# Reading a nanobody interface with an SMI1/KNR4 family protein

The starting design is a 123-residue nanobody that sits against an SMI1/KNR4 family protein from Bacteroidales, using all three CDR loops and part of its framework. Every structure and outcome here is a computed prediction rather than a measurement, and real binding may differ.

Target: MTVEDFINKAKNQDSRNFFEPYTGDISSVPSGIVELYRKANPINVEIDTRKFGSIHFYPLEDLENLKNDYSFMPKDSFIFASNNGDPIFIENSRFYITYESRFNPEQLSDSFESFLDYIKIK

Starting design: QVQLQESGGGLVQAGGSLRLSCAASGQTSILRNMGWFRQAPGKEREFVALIRLDSGNAYYADSVQGRFTISRDNAETTVYLQMNSLKPEDTAVYYCAAIRPSRPGPFDDNLYWGQGTQVTVSS

Folding the sequences together gives this model.
Amino acid sequence: MTVEDFINKAKNQDSRNFFEPYTGDISSVPSGIVELYRKANPINVEIDTRKFGSIHFYPLEDLENLKNDYSFMPKDSFIFASNNGDPIFIENSRFYITYESRFNPEQLSDSFESFLDYIKIK
Amino acid sequence: QVQLQESGGGLVQAGGSLRLSCAASGQTSILRNMGWFRQAPGKEREFVALIRLDSGNAYYADSVQGRFTISRDNAETTVYLQMNSLKPEDTAVYYCAAIRPSRPGPFDDNLYWGQGTQVTVSS
């Protein structure tokens, strides 16, 4: 699933889902997800999925403050989404989730496009 | 806690104009965006316009682009929606919305809503 396909599915699920291109500094964003923010920074986005139920996607400008809610996570983890409060993150170009406020990651995918396929967006 | 109060709704003929206002009160310093959503009978709420409070950057739904203008009052936490060239399909309850920086959990927890103001566009 491409970024454009993701945007279209998100808008069709809920008209409150909103995206805008990010125009600020992206130099610290992992290459595996940077194209999302360049094209379609999720401002107010929650996606209904068959595999996880609802997944909240965070705007890039909120991610630094978000780390304060996930102090159990390694500092170099790039948290970009959550499922029911559980952080979804990228580390070493791979996509993970961890549960119960513990760092015990479960790998979800090897790329952002395959992550979007894996979660089974309705 | 943030509270939002809309005003300026009413009945107008097609092709006419209305200006909506939304005043925020309470802990308004936490707000990042303010804007407008609308809900027609039997439909879900849909995005209309949003403005960033710090920069004034504005964003519009395709259906209102070029006809509606969102603006903010720099001295107050108040936003306005100027609606020009109104069409019958713009008939809806218009809700003011405010967005804070996101936190873990449902995205509804980052949203504040007003009570709504009715806009009716007659042919």
């Amino acid at each position: 699933m491409t970024v454009e396909d993701f945007i279209n599915k998100a808008k069709n699920q809920d008209s409150r889902n909103f995206f805008e291109p990010y125009t600020g500094d992206i130099s610290s964003v992992p290459s595996g997800i940077v194209e999302l923010y360049r094209k379609a920074n999720p401002i107010n986005v929650e996606i209904d999925t068959r595999k996880f139920g609802s997944i909240h996607f965070y705007p890039l400008e909120d991610l630094e403050n978000l780390k304060n809610d996930y102090s159990f996570m390694p500092k170099d983890s790039f948290i970009f989404a959550s499922n029911n409060g559980d952080p979804i993150f990228i580390e070493n170009s791979r996509f993970y989730i961890t549960y119960e406020s513990r760092f015990n990651p479960e790998q979800l995918s090897d790329s952002f496009e395959s992550f979007l396929d894996y979660i089974k967006i309705k | 806690q943030v509270q939002l109060q809309e005003s300026g709704g009413g009945l107008v003929q097609a092709g006419g104009s209305l200006r909506l206002s939304c005043a925020a009160s309470g802990q308004t310093s936490i707000l990042r965006n303010m804007g407008w959503f609308r809900q027609a009978p039997g439909k879900e709420r849909e995005f209309v316009a949003l403005i960033r409070l710090d920069s004034g950057n504005a964003y519009y739904a395709d259906s209102v682009q070029g006809r509606f203008t969102i603006s903010r009052d720099n001295a107050e936490t108040t936003v306005y929606l100027q609606m020009n060239s109104l069409k019958p399909e713009d008939t809806a309850v218009y809700y003011c919305a405010a967005i804070r920086p996101s936190r873990p959990g449902p995205f509804d927890d980052n949203l504040y809503w007003g009570q709504g103001t009715q806009v009716t566009v007659s042919s």

Residues are numbered sequentially along each chain, without an antibody numbering scheme. The binder's CDR1 meets target Asp62, CDR2 lies over target Phe18, Glu20 and Glu61, and CDR3 stretches from target Arg16 to Tyr70. Each candidate is made from the baseline, the best design so far, and compared with it.

## CDR1 and the middle of CDR3

Binder Arg32 forms a salt bridge with Asp62, on a target helix. Would you keep Arg32→Ile or drop it?

Result: Drop it; predicted binding suffers. Ile32 cannot be placed with confidence, but losing the charge pair is a plausible cause.

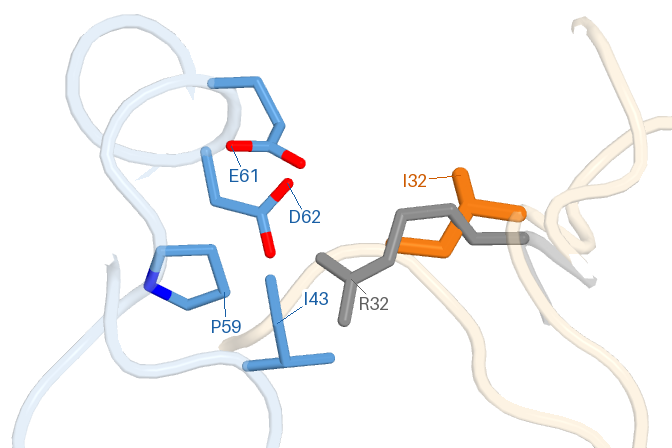
Arg32→Ile, with the old side chain gray, the new one orange, and target Ile43, Pro59, Glu61 and Asp62 blue. Dashes in these pictures mark polar contacts in a single prediction; a bond that most other predictions lack is treated as absent in the text.

Binder Ser102 rests against target Tyr58 and Asp62, hydrogen bonding to the latter through both backbone and side chain. Does Ser102→Tyr strengthen the binder's hold?

Result: No, modelled binding gets weaker. The tyrosine's position is uncertain; its ring may be too bulky for a site that suits serine.

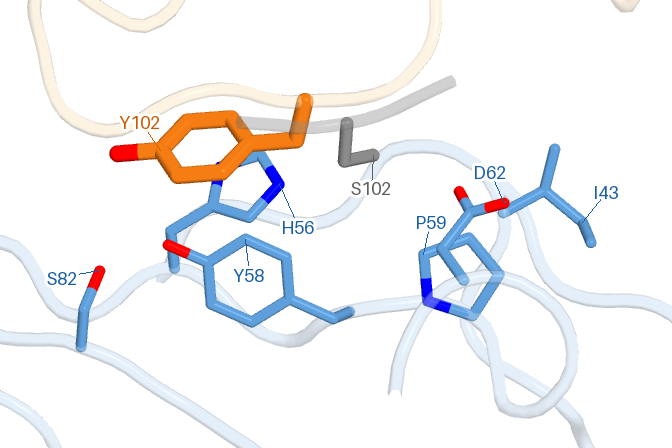
Ser102→Tyr among target residues including His56, Tyr58 and Asp62.

The backbone of binder Gly105 hydrogen bonds to target His56. Does Gly105→Ala weaken or strengthen the grip?

Result: It weakens the predicted grip. No reliable placement emerges for Ala105. The loop may need a backbone shape that glycine adopts more easily.

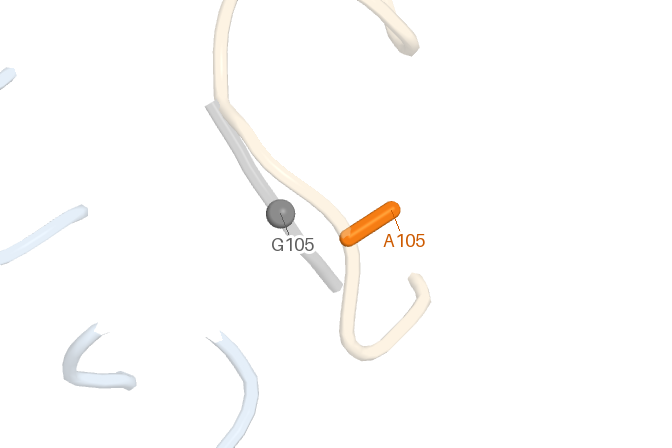
Gly105→Ala, with no target residue near enough to be drawn.

## CDR3 around target Arg16 and Asn44

Binder Leu111 leans on target Asn44. Claim: Leu111→Tyr makes a better binder than the baseline. Agree or disagree?

Result: Agree, it is predicted to bind better and becomes the baseline. Tyr111 hydrogen bonds to target Asn44 and packs against Arg16, so a polar group probably suits this spot. Elsewhere, binder Phe47 gains contact with target Ser15, binder Glu44 no longer sits near the like-charged target Asp14, and binder Ser102 loses some contact with target Asp62.

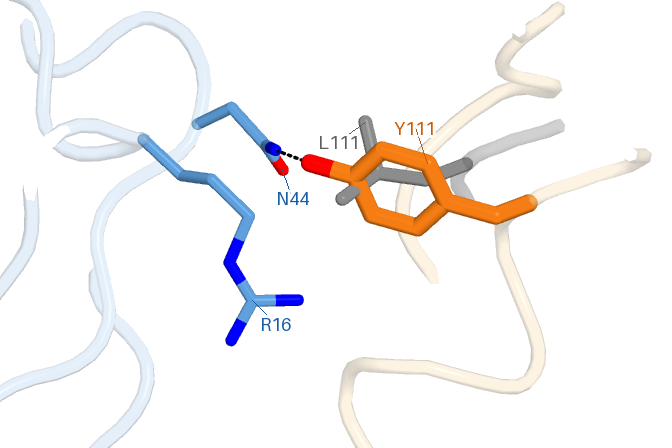
Leu111→Tyr beside target Arg16 and Asn44.

Binder Pro101 only grazes target Asp62, while binder Phe107 lies against target Arg16, Asn44, Val45, Glu46 and His56. Does Pro101→Val + Phe107→Arg still hold the target as well as before?

Result: Yes, and far better in the prediction; both swaps carry forward. Val101 packs against target Asp62. Arg107 makes a salt bridge with target Asp14, hydrogen bonds to Asn17 and the backbone of Asn44, and lies against Arg16 and Glu46. These polar links likely outweigh the like charge of target Arg16, though neither swap can be credited alone.

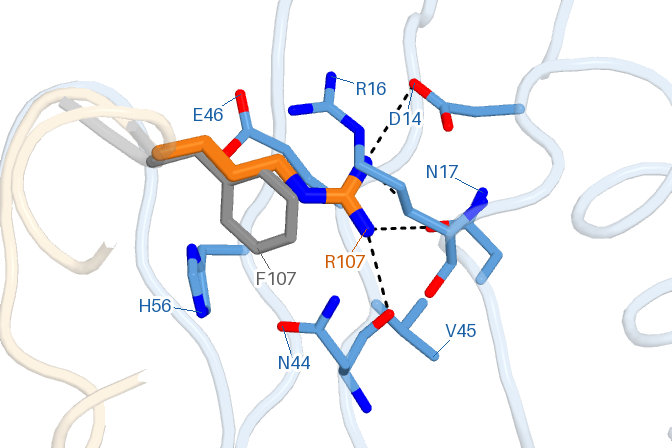
Phe107→Arg among target residues including Asp14, Arg16, Asn17, Asn44 and Glu46.

## Contacts across the three loops

In CDR2, binder Asn57 and Tyr59 both hydrogen bond to target Glu20, and the tyrosine also rests on target Phe18 and Glu20. Would you keep Asn57→Glu + Tyr59→Phe or drop it?

Result: Drop it; computed binding suffers. Glu57 brings a negative charge near target Glu20, while Phe59 packs against target Glu20 and Pro21 and leaves Phe18. Repulsion and the lost hydrogen bonds could both contribute.

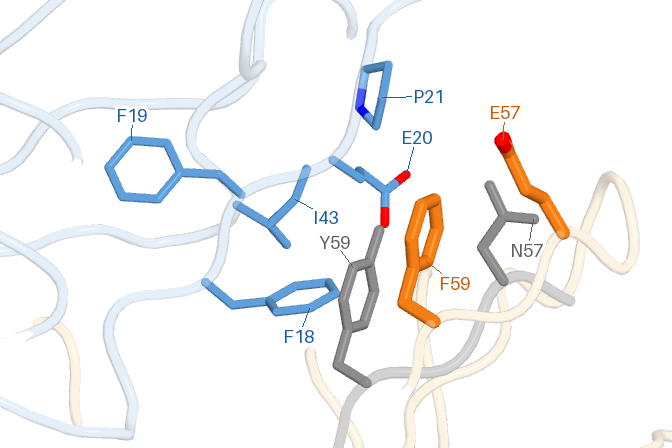
Asn57→Glu + Tyr59→Phe near target Phe18, Glu20 and Pro21.

Binder Tyr111 lies against target Arg16 and hydrogen bonds to target Asn44. Does Tyr111→Gln strengthen the hold?

Result: Yes, it strengthens predicted binding, and Gln111 joins the baseline. It keeps the bond to target Asn44 without the ring's packing, although a salt bridge from binder Arg103 to target Asp69 disappears. Both improvements at this position share that hydrogen bond, suggesting it matters more than bulk. The contacts do not show why glutamine beats tyrosine.

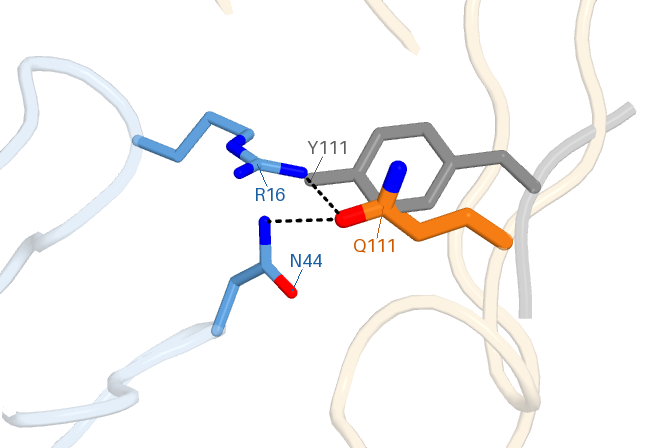
Tyr111→Gln beside target Arg16 and Asn44.

Binder Arg32 and Ser102 both hold target Asp62, by a salt bridge and hydrogen bonds respectively, and the serine also touches target Tyr58. Claim: Arg32→Gln + Ser102→Leu binds better than the baseline. Agree or disagree?

Result: Disagree; it is expected to bind far worse. Gln32 offers target Asp62 only a hydrogen bond, and Leu102 packs against target Tyr58, Pro59 and Asp62 without bonding to them. Other contacts shift: binder Arg52 gains a bridge to target Asp62, and binder Tyr59 moves its hydrogen bond from target Glu20 to Glu61. The rearrangement apparently cannot replace the original polar contacts.

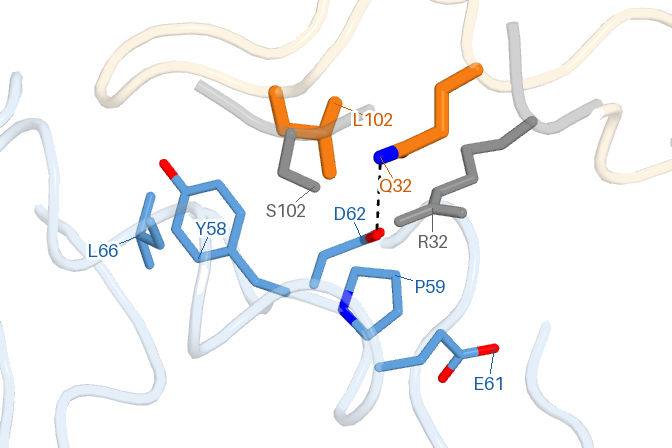
Arg32→Gln + Ser102→Leu near target Tyr58, Pro59 and Asp62.

In the present baseline, binder Asn57 has no consistent contact with the target. Does Asn57→Leu weaken or strengthen the grip?

Result: It weakens the modelled grip. Leu57 finds no lasting partner either, so local contacts do not explain the result. Elsewhere, binder Arg107 gains packing against target Asp14 but loses its bond to the backbone of target Asn44.

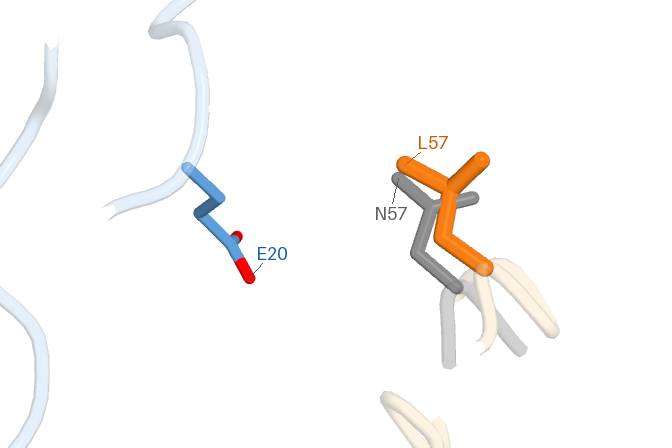
Asn57→Leu with target Glu20.

Binder Arg32 pairs with target Asp62, and binder Tyr59 covers target Phe18 and Glu20, hydrogen bonding to the latter. Does Arg32→Ile + Tyr59→His hold on as well as the baseline?

Result: No, it is predicted to hold on far less well. Ile32 scarcely reaches target Asp62, whereas His59 keeps the packing with target Phe18 and the bond to Glu20. Binder Arg107 again loses its bond to target Asn44. The missing salt bridge is a likely contributor, since Arg32→Ile alone hurt earlier, but histidine may add to the cost.

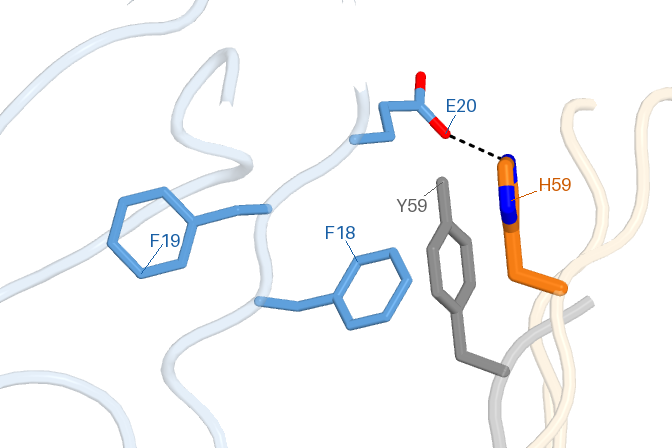
Tyr59→His beside target Phe18, Phe19 and Glu20.

Binder Tyr59 still engages target Phe18 and Glu20, while binder Val101 now only brushes target Asp62 and Asn65. Would you keep Tyr59→Lys + Val101→Gln or drop it?

Result: Either way; predicted binding hardly shifts, and the baseline stays. Lys59 packs against target Phe18 without the bond to Glu20, and Gln101 makes the same faint contacts as valine. Both positions seem to allow some variation, unless the swaps offset each other.

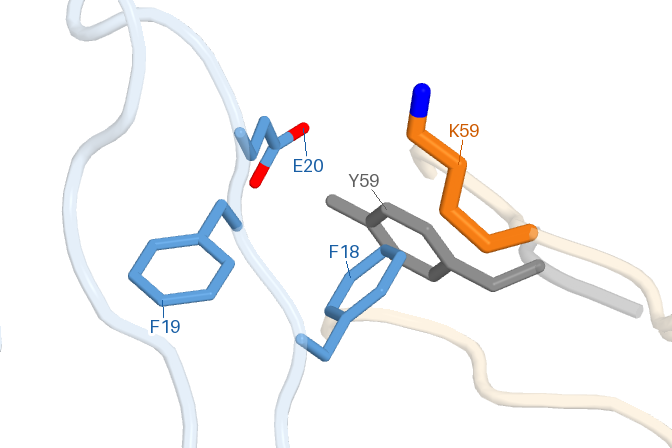
Tyr59→Lys beside target Phe18, Phe19 and Glu20.

## Around target Glu20, Glu61 and Arg16

In CDR2, binder Leu50 rests on target Phe18, and binder Arg52 forms a salt bridge with target Glu61. Does Leu50→Val + Arg52→Asp strengthen the hold?

Result: No, computed binding gets weaker. Val50 still reaches target Phe18, but Asp52 puts an acid beside target Glu61, and binder Tyr59 loses its bond to target Glu20. Charge reversal is the likelier cause, although the swaps are not tested separately.

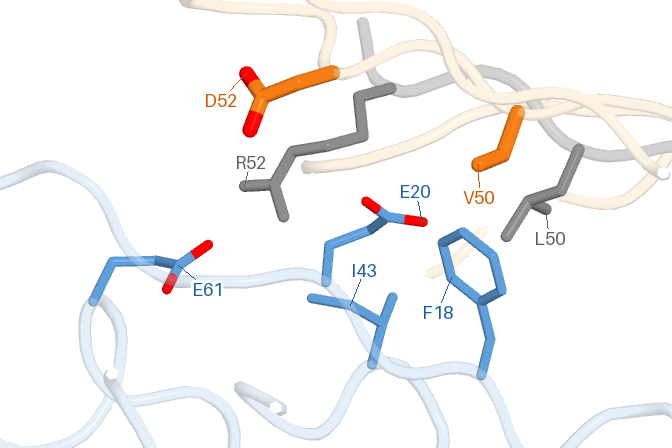
Leu50→Val + Arg52→Asp near target Phe18, Glu20, Ile43 and Glu61.

Salt bridges join binder Arg52 to target Glu61 and binder Asp108 to target Arg16. Does Arg52→Lys + Asp108→Asn weaken or strengthen the grip?

Result: It strengthens the predicted grip, and both swaps enter the baseline. Lys52 bridges to both target Glu20 and Glu61, while Asn108 holds target Arg16 by a hydrogen bond. Reaching both acids may repay the charge pair given up in CDR3, but each swap's share is unknown.

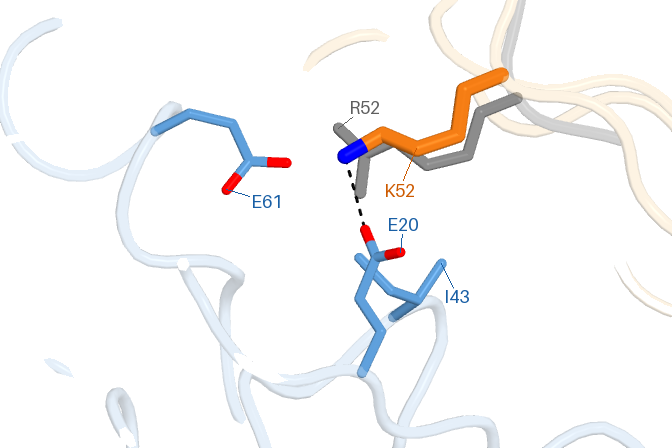
Arg52→Lys with target Glu20, Ile43 and Glu61.

## CDR3 along target Tyr58 and Leu66

Binder Arg103 lightly touches target Tyr58 and Leu66, and the backbone of binder Gly105 hydrogen bonds to target His56 and Tyr58. Claim: Arg103→Tyr + Gly105→Lys improves on the baseline. Agree or disagree?

Result: Disagree; it is predicted to bind far worse. Tyr103 merely skims target Tyr58, Leu66 and Asp69, and Lys105 grazes target His56 and Tyr58 without the backbone bonds. Binder Asn110 also loses its packing with target His56, and binder Gln111 and Trp113 lose contacts with target Arg16. Given the earlier alanine result, a side chain at binder position 105 may disturb the loop, though Tyr103 could contribute.

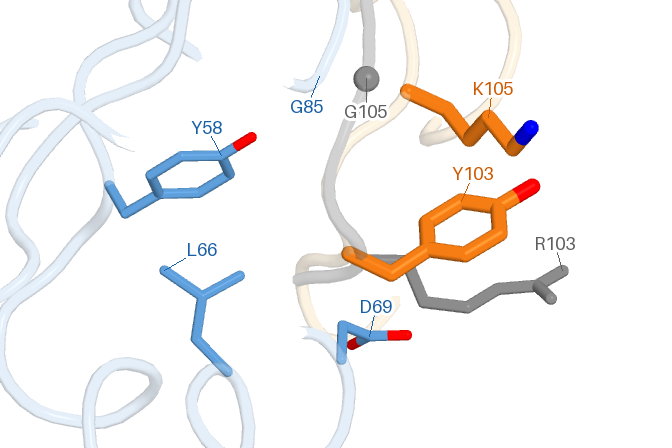
Arg103→Tyr + Gly105→Lys near target Tyr58, Leu66, Asp69 and Gly85.

Binder Pro104 nestles against target Leu66, Asp69 and Tyr70. Does Pro104→Leu still hold the target as well as before?

Result: No, the modelled hold is far weaker. Where Leu104 sits is uncertain. Proline's compact ring may supply both a close fit and a backbone constraint that leucine lacks.

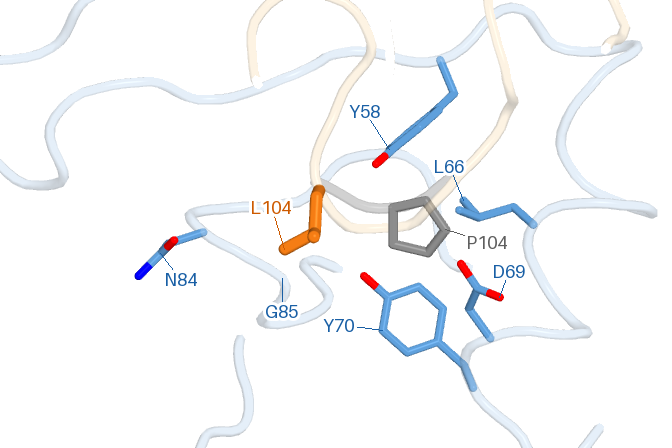
Pro104→Leu among target residues including Leu66, Asp69 and Tyr70.

## What this target wants from a binder

The best design carries Arg52→Lys + Pro101→Val + Phe107→Arg + Asp108→Asn + Leu111→Gln. It is predicted to bind far better than the start, and its interface is modelled with confidence.

Final design: QVQLQESGGGLVQAGGSLRLSCAASGQTSILRNMGWFRQAPGKEREFVALIKLDSGNAYYADSVQGRFTISRDNAETTVYLQMNSLKPEDTAVYYCAAIRVSRPGPRNDNQYWGQGTQVTVSS

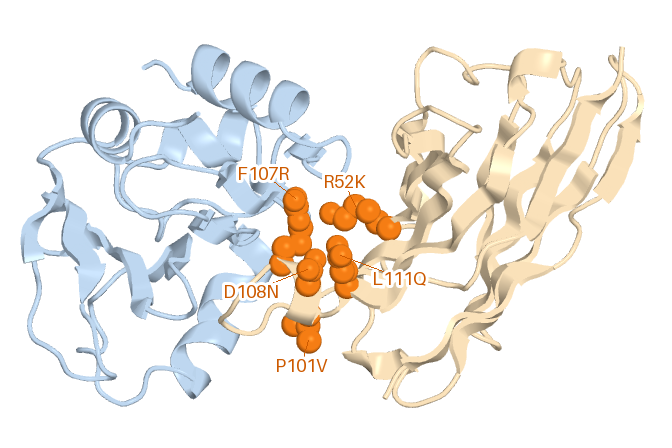
The whole final complex, with the target pale blue, the binder pale orange and the side chains that differ from the start as orange spheres.

The predictions favor positive binder side chains facing the target's acids: Arg32 at Asp62, Lys52 at Glu20 and Glu61, and Arg107 at Asp14, though the last two each arrive with a second swap. Near target Arg16 and Asn44, they favor hydrogen bonding groups, most clearly binder Gln111, with Asn108 alongside. Binder Phe47, Leu50 and Tyr59 supply nonpolar cover for target Phe18.

In the middle of CDR3, the predictions favor keeping the small, polar Ser102, the rigid Pro104 and Gly105 with its backbone hydrogen bonds. They argue against larger side chains there, against removing the charge at binder position 32, against leucine at binder position 57, and, on the evidence of paired swaps, against acids facing target Glu20 or Glu61.